# Exploring a minibinder's interface with a Pumilibacter phosphatase

The target is a low molecular weight phosphatase family protein from Pumilibacter, possibly one domain of it: MAKKRVESKPKKKIVFVCTGNTCRSPMAEFLFRYILSKKRKLSLYDVSSAGLSADEGSPITENAALALKKLGVSVRKKHFSKQLTEKAAQEADLIVCMTAAHASALRQFGAKVKSVGELTGGPDVPDPYGGDLNVYIKTAEYLMYACEDVFAAAQALSDCE

The starting design is a 63-residue minibinder: QLSAEEKAKRILSAWDKVMKEEEEKAIKRFKKQAGEEGEEIIKEEFKQNRENFEKVVKEILSN

Co-folded model of the target and the binder:
Amino acid sequence: MAKKRVESKPKKKIVFVCTGNTCRSPMAEFLFRYILSKKRKLSLYDVSSAGLSADEGSPITENAALALKKLGVSVRKKHFSKQLTEKAAQEADLIVCMTAAHASALRQFGAKVKSVGELTGGPDVPDPYGGDLNVYIKTAEYLMYACEDVFAAAQALSDCE
Amino acid sequence: QLSAEEKAKRILSAWDKVMKEEEEKAIKRFKKQAGEEGEEIIKEEFKQNRENFEKVVKEILSN
Repeated sequence: MAKKRVESKPKKKIVFVCTGNTCRSPMAEFLFRYILSKKRKLSLYDVSSAGLSADEGSPITENAALALKKLGVSVRKKHFSKQLTEKAAQEADLIVCMTAAHASALRQFGAKVKSVGELTGGPDVPDPYGGDLNVYIKTAEYLMYACEDVFAAAQALSDCE
Repeated sequence: QLSAEEKAKRILSAWDKVMKEEEEKAIKRFKKQAGEEGEEIIKEEFKQNRENFEKVVKEILSN
């Protein structure tokens, strides 16, 4: 499909994926935008999140938003859960899944599908739902740590001109 | 009147009843492009959600 308007620096599309898109993947989305902003790289990327079984239109959970605030990350953009579509998965340049199981479920989309644990060499991101604020803070802290490895992967995409 | 253990059992039973229905909905929502592993992903996550909630319930009732 031909583009209607040519842009000199097309953005790379980074999509974070979990199941419901109300806890883990929105936290990852906001944290990654925050990191990109600090690196003065935000304008180079189109960052979003989606779920594999989202009840669409649900806001980010209160504890997820509070955890982000605790880490100093502003939740200025409203988030509403959305289902990952085949089109969005095909168009993504990098898909970052919260768990290896999520990544396995998306294996048809090839090498651009990574899990957080694959990128960090660490564990999957456990589902904090049902837990207290401390569980969400720990999850957000790991996701913040993981953002450096996600950024490295995202930079590799930009180098492929 | 009711011990903390008995209160926890009642709270968790109510959680389990509601969340069984939510689990079934989540399985139905799983999209074709995500493969056929969706039911096992959902079941494992709801198990984790239940374990998370049980810890919270027990902590609250111990205070």

The site spans a target loop at Leu52–Asp55, the stretch from Gln83 to Glu86, helical residues between Ala101 and Phe109, the pair Thr19 and Arg24, and another loop at Asp127–Asp132. The binder meets it with two helices and the loop that joins them.

All structures and binding effects here come from a prediction model, not from laboratory experiments. Each mutant is built on the running best and compared with it.

## The end of the first helix and the binder's loop

What happens with Arg29→His in the binder's first helix and Asn52→Ile in its second?

Result: The mutant underperforms in silico by a wide margin. Arg29 lies along target Ser53, Ala54 and Asp55, hydrogen bonding to the backbone of the first two, while Asn52 bonds to the backbone of target Asp127 and Tyr129. Histidine has less reach and isoleucine's side chain cannot hydrogen bond, so either could be responsible. The model cannot place the mutant reliably, leaving its new contacts unknown.

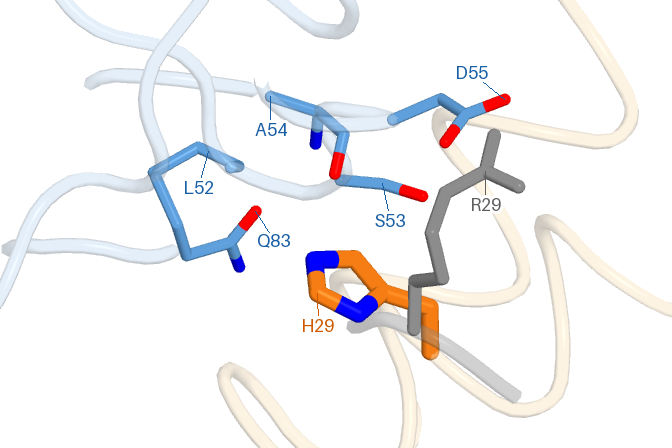
Arg29→His, overlaid on the earlier pose near target Ser53, Ala54 and Asp55, with the old side chain gray, the new one orange and target residues blue. Throughout, dashed lines are the polar contacts of just the one model drawn; some don't hold up in repeat predictions, and the text doesn't count them.

How does Arg29→Tyr fare alone?

Result: It is expected to reduce affinity sharply, and no dependable pose emerges. This isolates position 29. A rigid, neutral ring probably cannot follow the target's Ser53–Asp55 loop or offer its backbone several hydrogen bond donors, as arginine can.

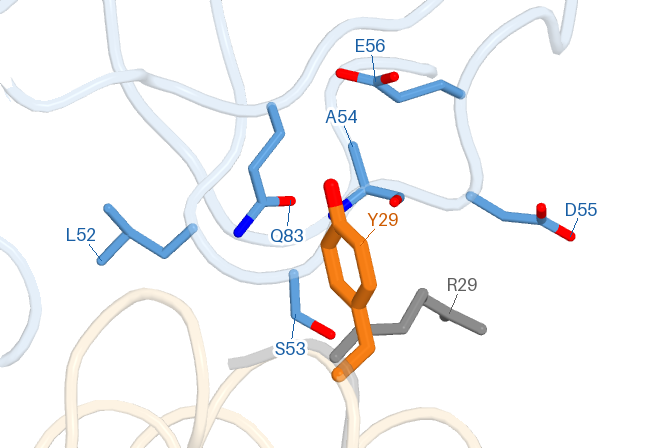
Arg29→Tyr, overlaid on the earlier pose beside target Ser53, Asp55 and Gln83.

What about Phe30→Trp, in the binder's loop?

Result: This mutant outperforms the starting design in silico and becomes the running best. Phenylalanine rests against target Leu52 and Ser53. Tryptophan keeps both and also reaches His102 and Ala105, suggesting that the larger ring bridges two parts of the site. Binder Gln33 also comes to touch target Gln83.

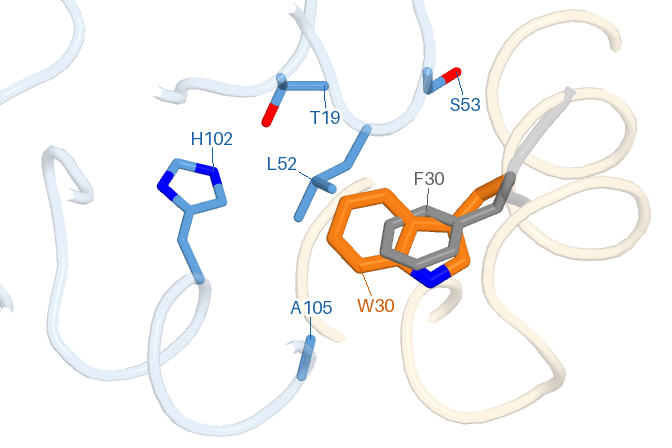
Phe30→Trp among target Leu52, Ser53, His102 and Ala105.

What does Ala34→Ile do, further along that loop?

Result: A large reduction in affinity is expected, with no trustworthy model of the complex. Ala34 has no consistent contact with the target, so lost contacts cannot explain this. A bulky, branched side chain may disturb the loop's shape.

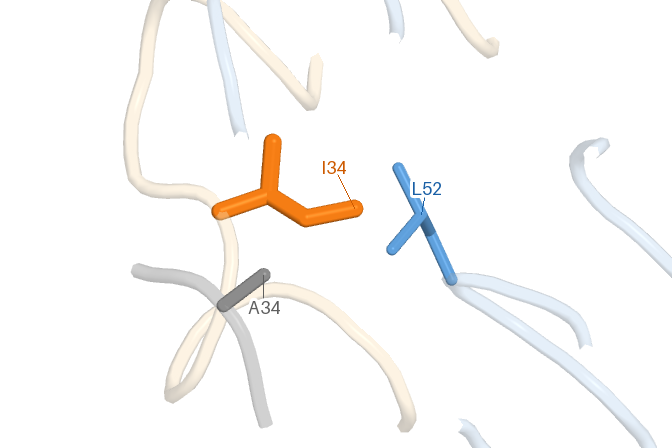
Ala34→Ile, overlaid on the earlier pose near target Leu52.

How do Gln33→Phe in the loop and Asn49→Arg in the second helix work together?

Result: The pair is expected to enhance affinity, and both substitutions are carried forward. Where Gln33 touches target Gln83, Phe33 nestles against Leu84, Thr85, Glu86 and Phe109, and its backbone hydrogen bonds to Gln108. Arg49 trades asparagine's hydrogen bonds to target Asp127 and Tyr129 for a salt bridge with Asp127, while lying against both.

A ring on a partly hydrophobic patch and a positive charge beside an acid both make sense, but their contributions cannot be separated. Among other shifts, binder Lys31 now pairs backbone to backbone with target Leu52, and Trp30 loses touch with Ser53 and His102.

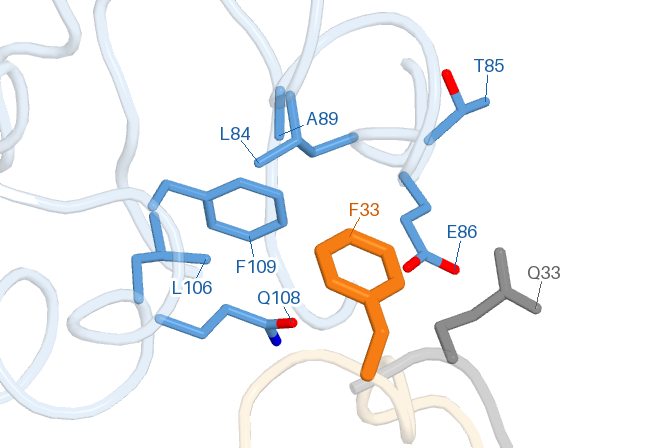
Gln33→Phe, with the old binder overlaid on the new pose, beside target Leu84, Glu86 and Phe109.

What follows from Arg29→Lys with Phe33→Ala?

Result: In silico, the mutant falls far below the running best, and its placement is uncertain. Lysine keeps the charge but lacks arginine's flat, hydrogen-bonding head, while alanine removes the ring that meets target Leu84 and Phe109. Either loss could matter.

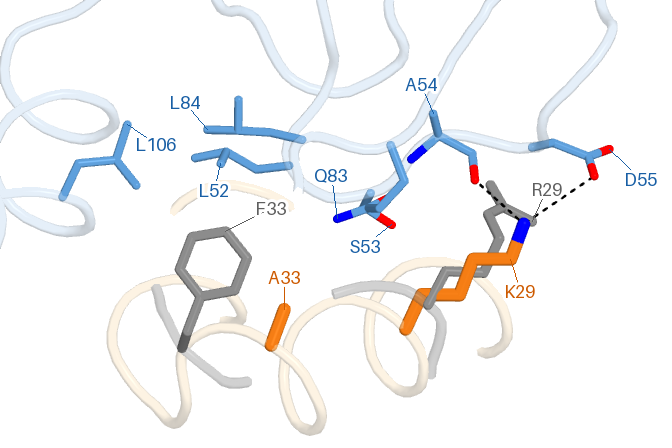
Arg29→Lys and Phe33→Ala near target Ser53, Asp55 and Leu84.

What is the effect of Lys31→Gln in the loop with Glu37→Leu in the second helix?

Result: The mutant outperforms in silico and takes over as the running best. Gln31 retains lysine's backbone pairing with target Leu52 and its packing against Leu52 and Gln83, then adds hydrogen bonds to Gln83 and the Leu84 backbone. Leu37 gives up a salt bridge with target Arg107 and finds no lasting contact. Glutamine's amide, which both donates and accepts hydrogen bonds, is a plausible source of the gain, though neither substitution is tested alone.

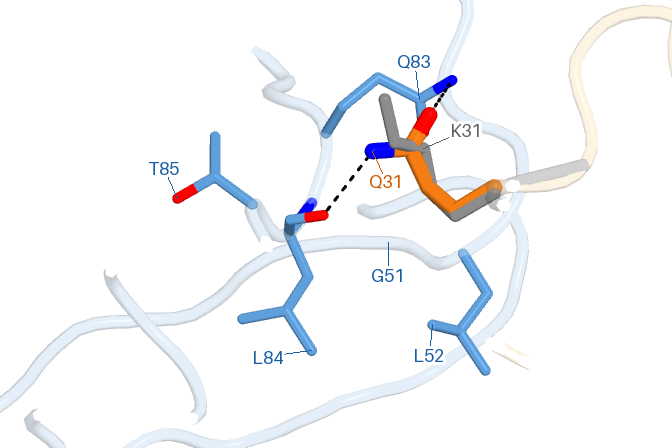
Lys31→Gln beside target Leu52, Gln83 and Leu84.

## The first helix and the patch around target Leu84

How does the design respond to Trp15→Phe and Phe33→Val?

Result: It underperforms the running best in silico. Phe15 loses tryptophan's contact with target Tyr129, although binder Met19 now touches that residue. Val33 keeps Glu86, Phe109 and the backbone bond to Gln108 but no longer reaches Leu84 or Thr85. Binder Trp30 also parts from target Ala105. The smaller side chains seem to leave the interface less well filled.

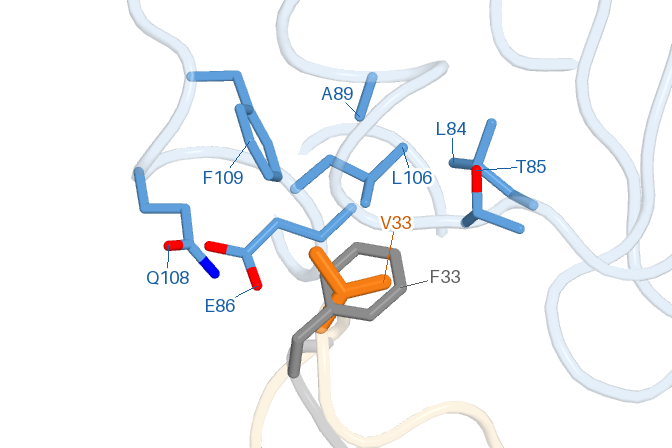
Phe33→Val near target Leu84, Thr85, Glu86 and Phe109.

Where do Arg29→Ala and Phe33→Ile leave the binder?

Result: They are expected to reduce affinity greatly, and the model settles on no convincing pose. Alanine cannot span the target's Ser53–Asp55 loop. Since the mutant carrying the similar Val33 still docks, the missing arginine is the likelier cause.

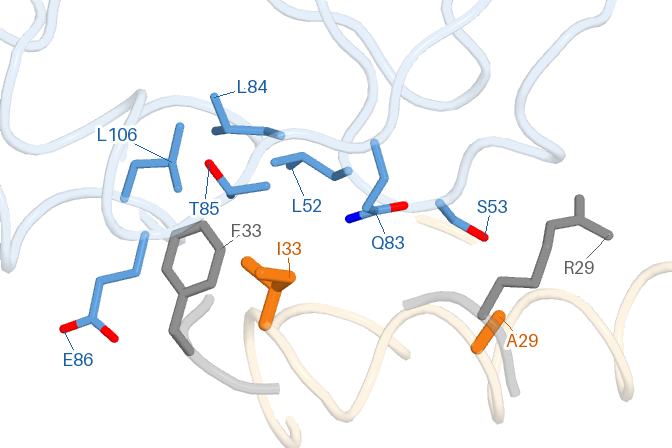
Arg29→Ala and Phe33→Ile near target Ser53, Gln83 and Leu84.

What if Arg29→Tyr is paired with Phe33→Tyr?

Result: This mutant underperforms heavily in silico and cannot be docked with confidence. Tyr29 alone has the same effect on the starting design, so the outcome says little about Tyr33.

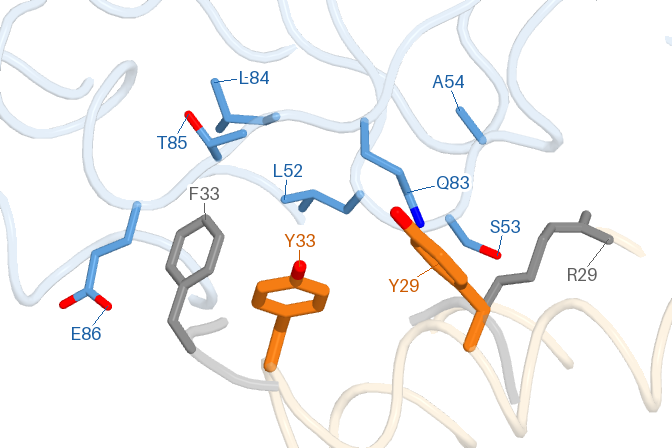
Arg29→Tyr and Phe33→Tyr, overlaid on the earlier pose near target Ser53, Gln83 and Leu84.

And if Phe33→Tyr comes with Trp30→Phe?

Result: Expected affinity is about unchanged, and the running best stays in place. Tyr33 preserves phenylalanine's contacts and adds a hydrogen bond to the target's Leu84 backbone. Phe30 keeps Leu52 and exchanges Ala105 for Ser53, while binder Ala34 and Leu37 pick up target Ala105 and Ser104, respectively. The two substitutions may offset each other, or both may be nearly neutral in this setting.

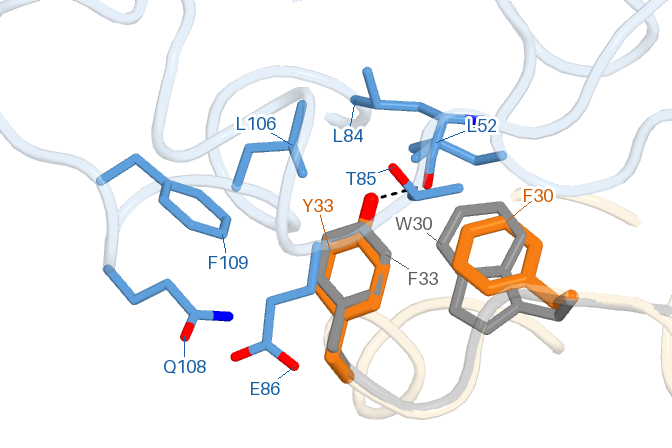
Trp30→Phe and Phe33→Tyr among target Leu52, Leu84 and Phe109.

## The second helix and its partners

What comes of Arg29→Thr with Arg49→Leu?

Result: A steep drop in affinity is expected, and the binding pose is unresolved. Threonine is much shorter than the arginine that follows the target's Ser53 loop, and leucine cannot form the salt bridge with target Asp127. With both changed at once, neither can be singled out.

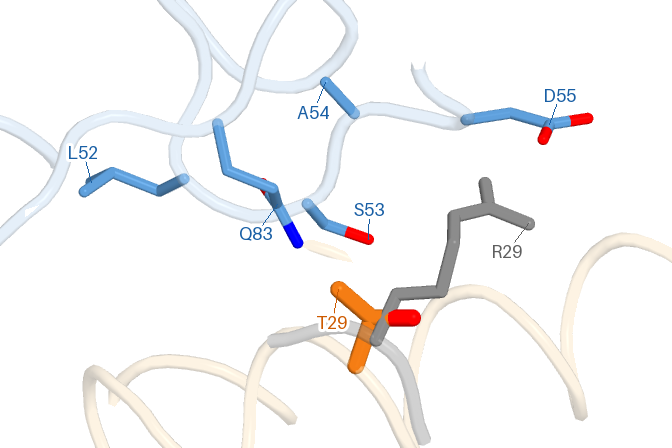
Arg29→Thr, overlaid on the earlier pose beside target Ser53, Ala54 and Asp55.

How about Ile42→Val and Glu59→Phe, both in the second helix?

Result: The mutant badly underperforms in silico, yielding no reliable complex. Ile42 only grazes target Thr19 and Ser53, and replacing Glu59 removes a negative charge near target Asp132, which might seem helpful. The contacts do not account for this outcome.

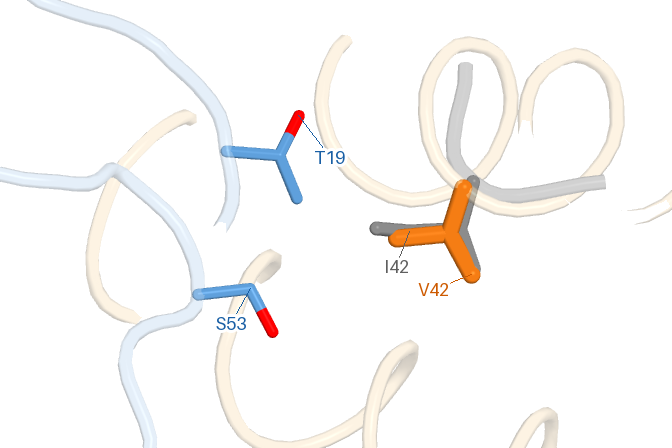
Ile42→Val, overlaid on the earlier pose near target Thr19 and Ser53.

What happens with Glu45→Gln and Arg49→Lys?

Result: Together they are expected to reduce affinity severely, with no clear pose. Glu45 hydrogen bonds to target Thr19 and His102 and forms a salt bridge with Arg24, despite sitting near the acidic Asp127. Glutamine keeps the shape but loses the charge needed for that bridge. Lysine stays positive but may fit less well against target Asp127 and Tyr129.

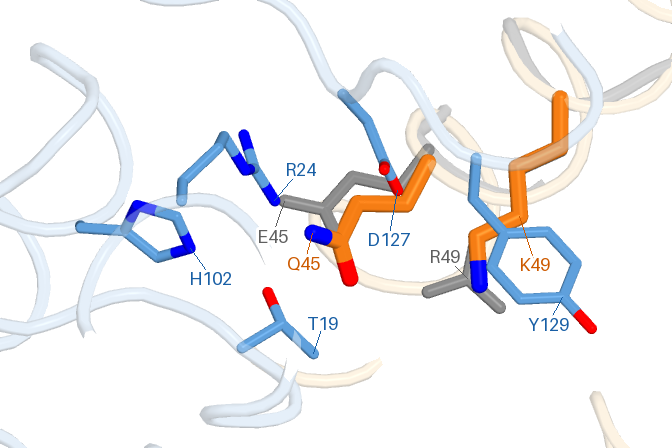
Glu45→Gln and Arg49→Lys, overlaid on the earlier pose near target Arg24, His102 and Asp127.

How does Arg49→Glu combine with Phe53→Thr?

Result: In silico, the combination trails the running best by a long way, and its position on the target is doubtful. Glu49 would put an acid beside target Asp127, probably turning attraction into repulsion. Threonine also removes the ring that covers target Gly130.

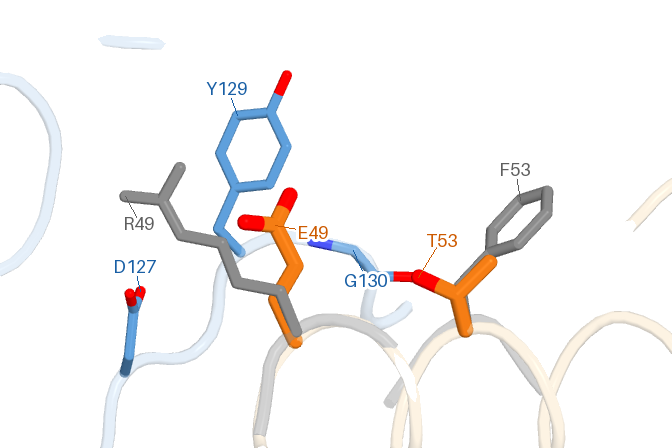
Arg49→Glu and Phe53→Thr, overlaid on the earlier pose near target Asp127, Tyr129 and Gly130.

What does Met19→Trp, in the first helix, do alongside Arg49→Leu?

Result: The mutant underperforms drastically in silico and lacks a credible pose. Leu49 again forfeits the salt bridge with target Asp127. Met19 has no stable target contact in the running best, but tryptophan could crowd its surroundings, so the cause remains open.

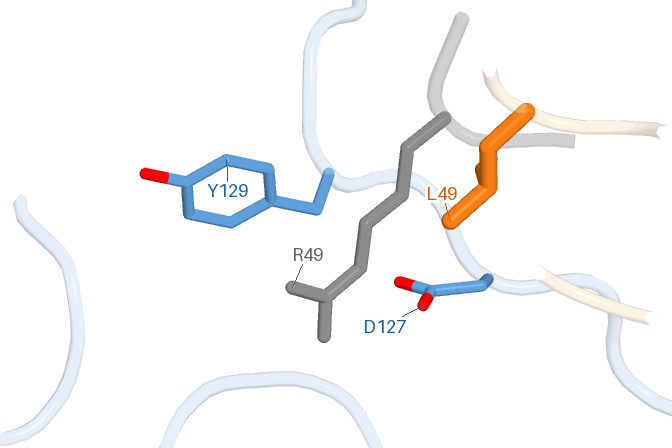
Arg49→Leu, overlaid on the earlier pose beside target Asp127 and Tyr129.

What is the outcome of Trp30→Val with Glu45→His?

Result: They are expected to reduce affinity by a large amount, and the docking is unreliable. Valine is probably too small to span target Leu52 and Ala105, and histidine offers target Arg24 no negative charge. Either could undermine the interface.

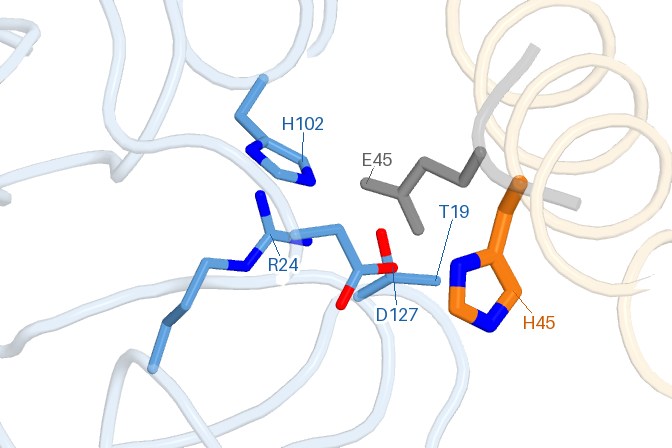
Glu45→His among target Thr19, Arg24, His102 and Asp127.

## What this target wants from a binder

The overall best design carries Phe30→Trp, Lys31→Gln, Gln33→Phe, Glu37→Leu and Asn49→Arg. It far outperforms the starting design in silico, and its interface is predicted with confidence.

Its sequence is: QLSAEEKAKRILSAWDKVMKEEEEKAIKRWQKFAGELGEEIIKEEFKQRRENFEKVVKEILSN

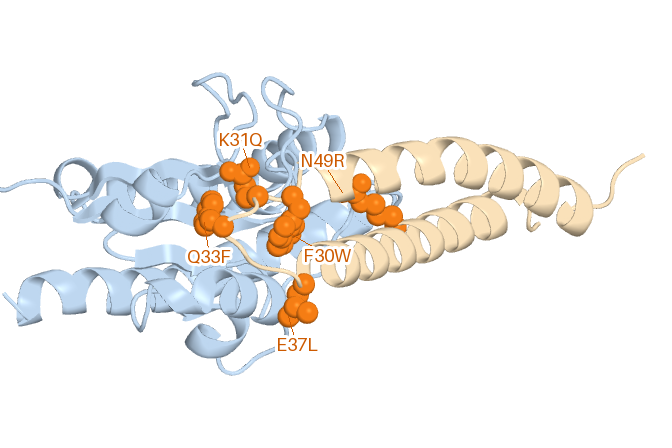
The whole final complex, with the target pale blue, the binder pale orange and side chains that differ from the start shown as orange spheres.

Along the binder's first helix and loop, the predictions favor arginine at 29 against the target's Ser53–Asp55 loop, and an aromatic ring at 30 on target Leu52, with tryptophan ahead when tested alone. They also favor glutamine at 31 beside target Gln83 and Leu84, and phenylalanine or tyrosine at 33 against Leu84 and Phe109.

On the second helix, they favor complementary charges: binder Glu45 facing target Arg24, and binder Arg49 facing target Asp127. Binder Trp15, Asn52 and Phe53 meet the target's Asp127–Gly130 stretch and seem worth keeping, while the salt bridge from position 37 appears dispensable. These preferences, like those at 31 and 33, rest on paired substitutions.

The clearest things to avoid are replacing Arg29 and putting a bulky residue such as isoleucine at 34. More tentatively, the predictions discourage trading the rings at 30 and 33 for aliphatic side chains, neutralizing Glu45, and removing or reversing the positive charge at 49.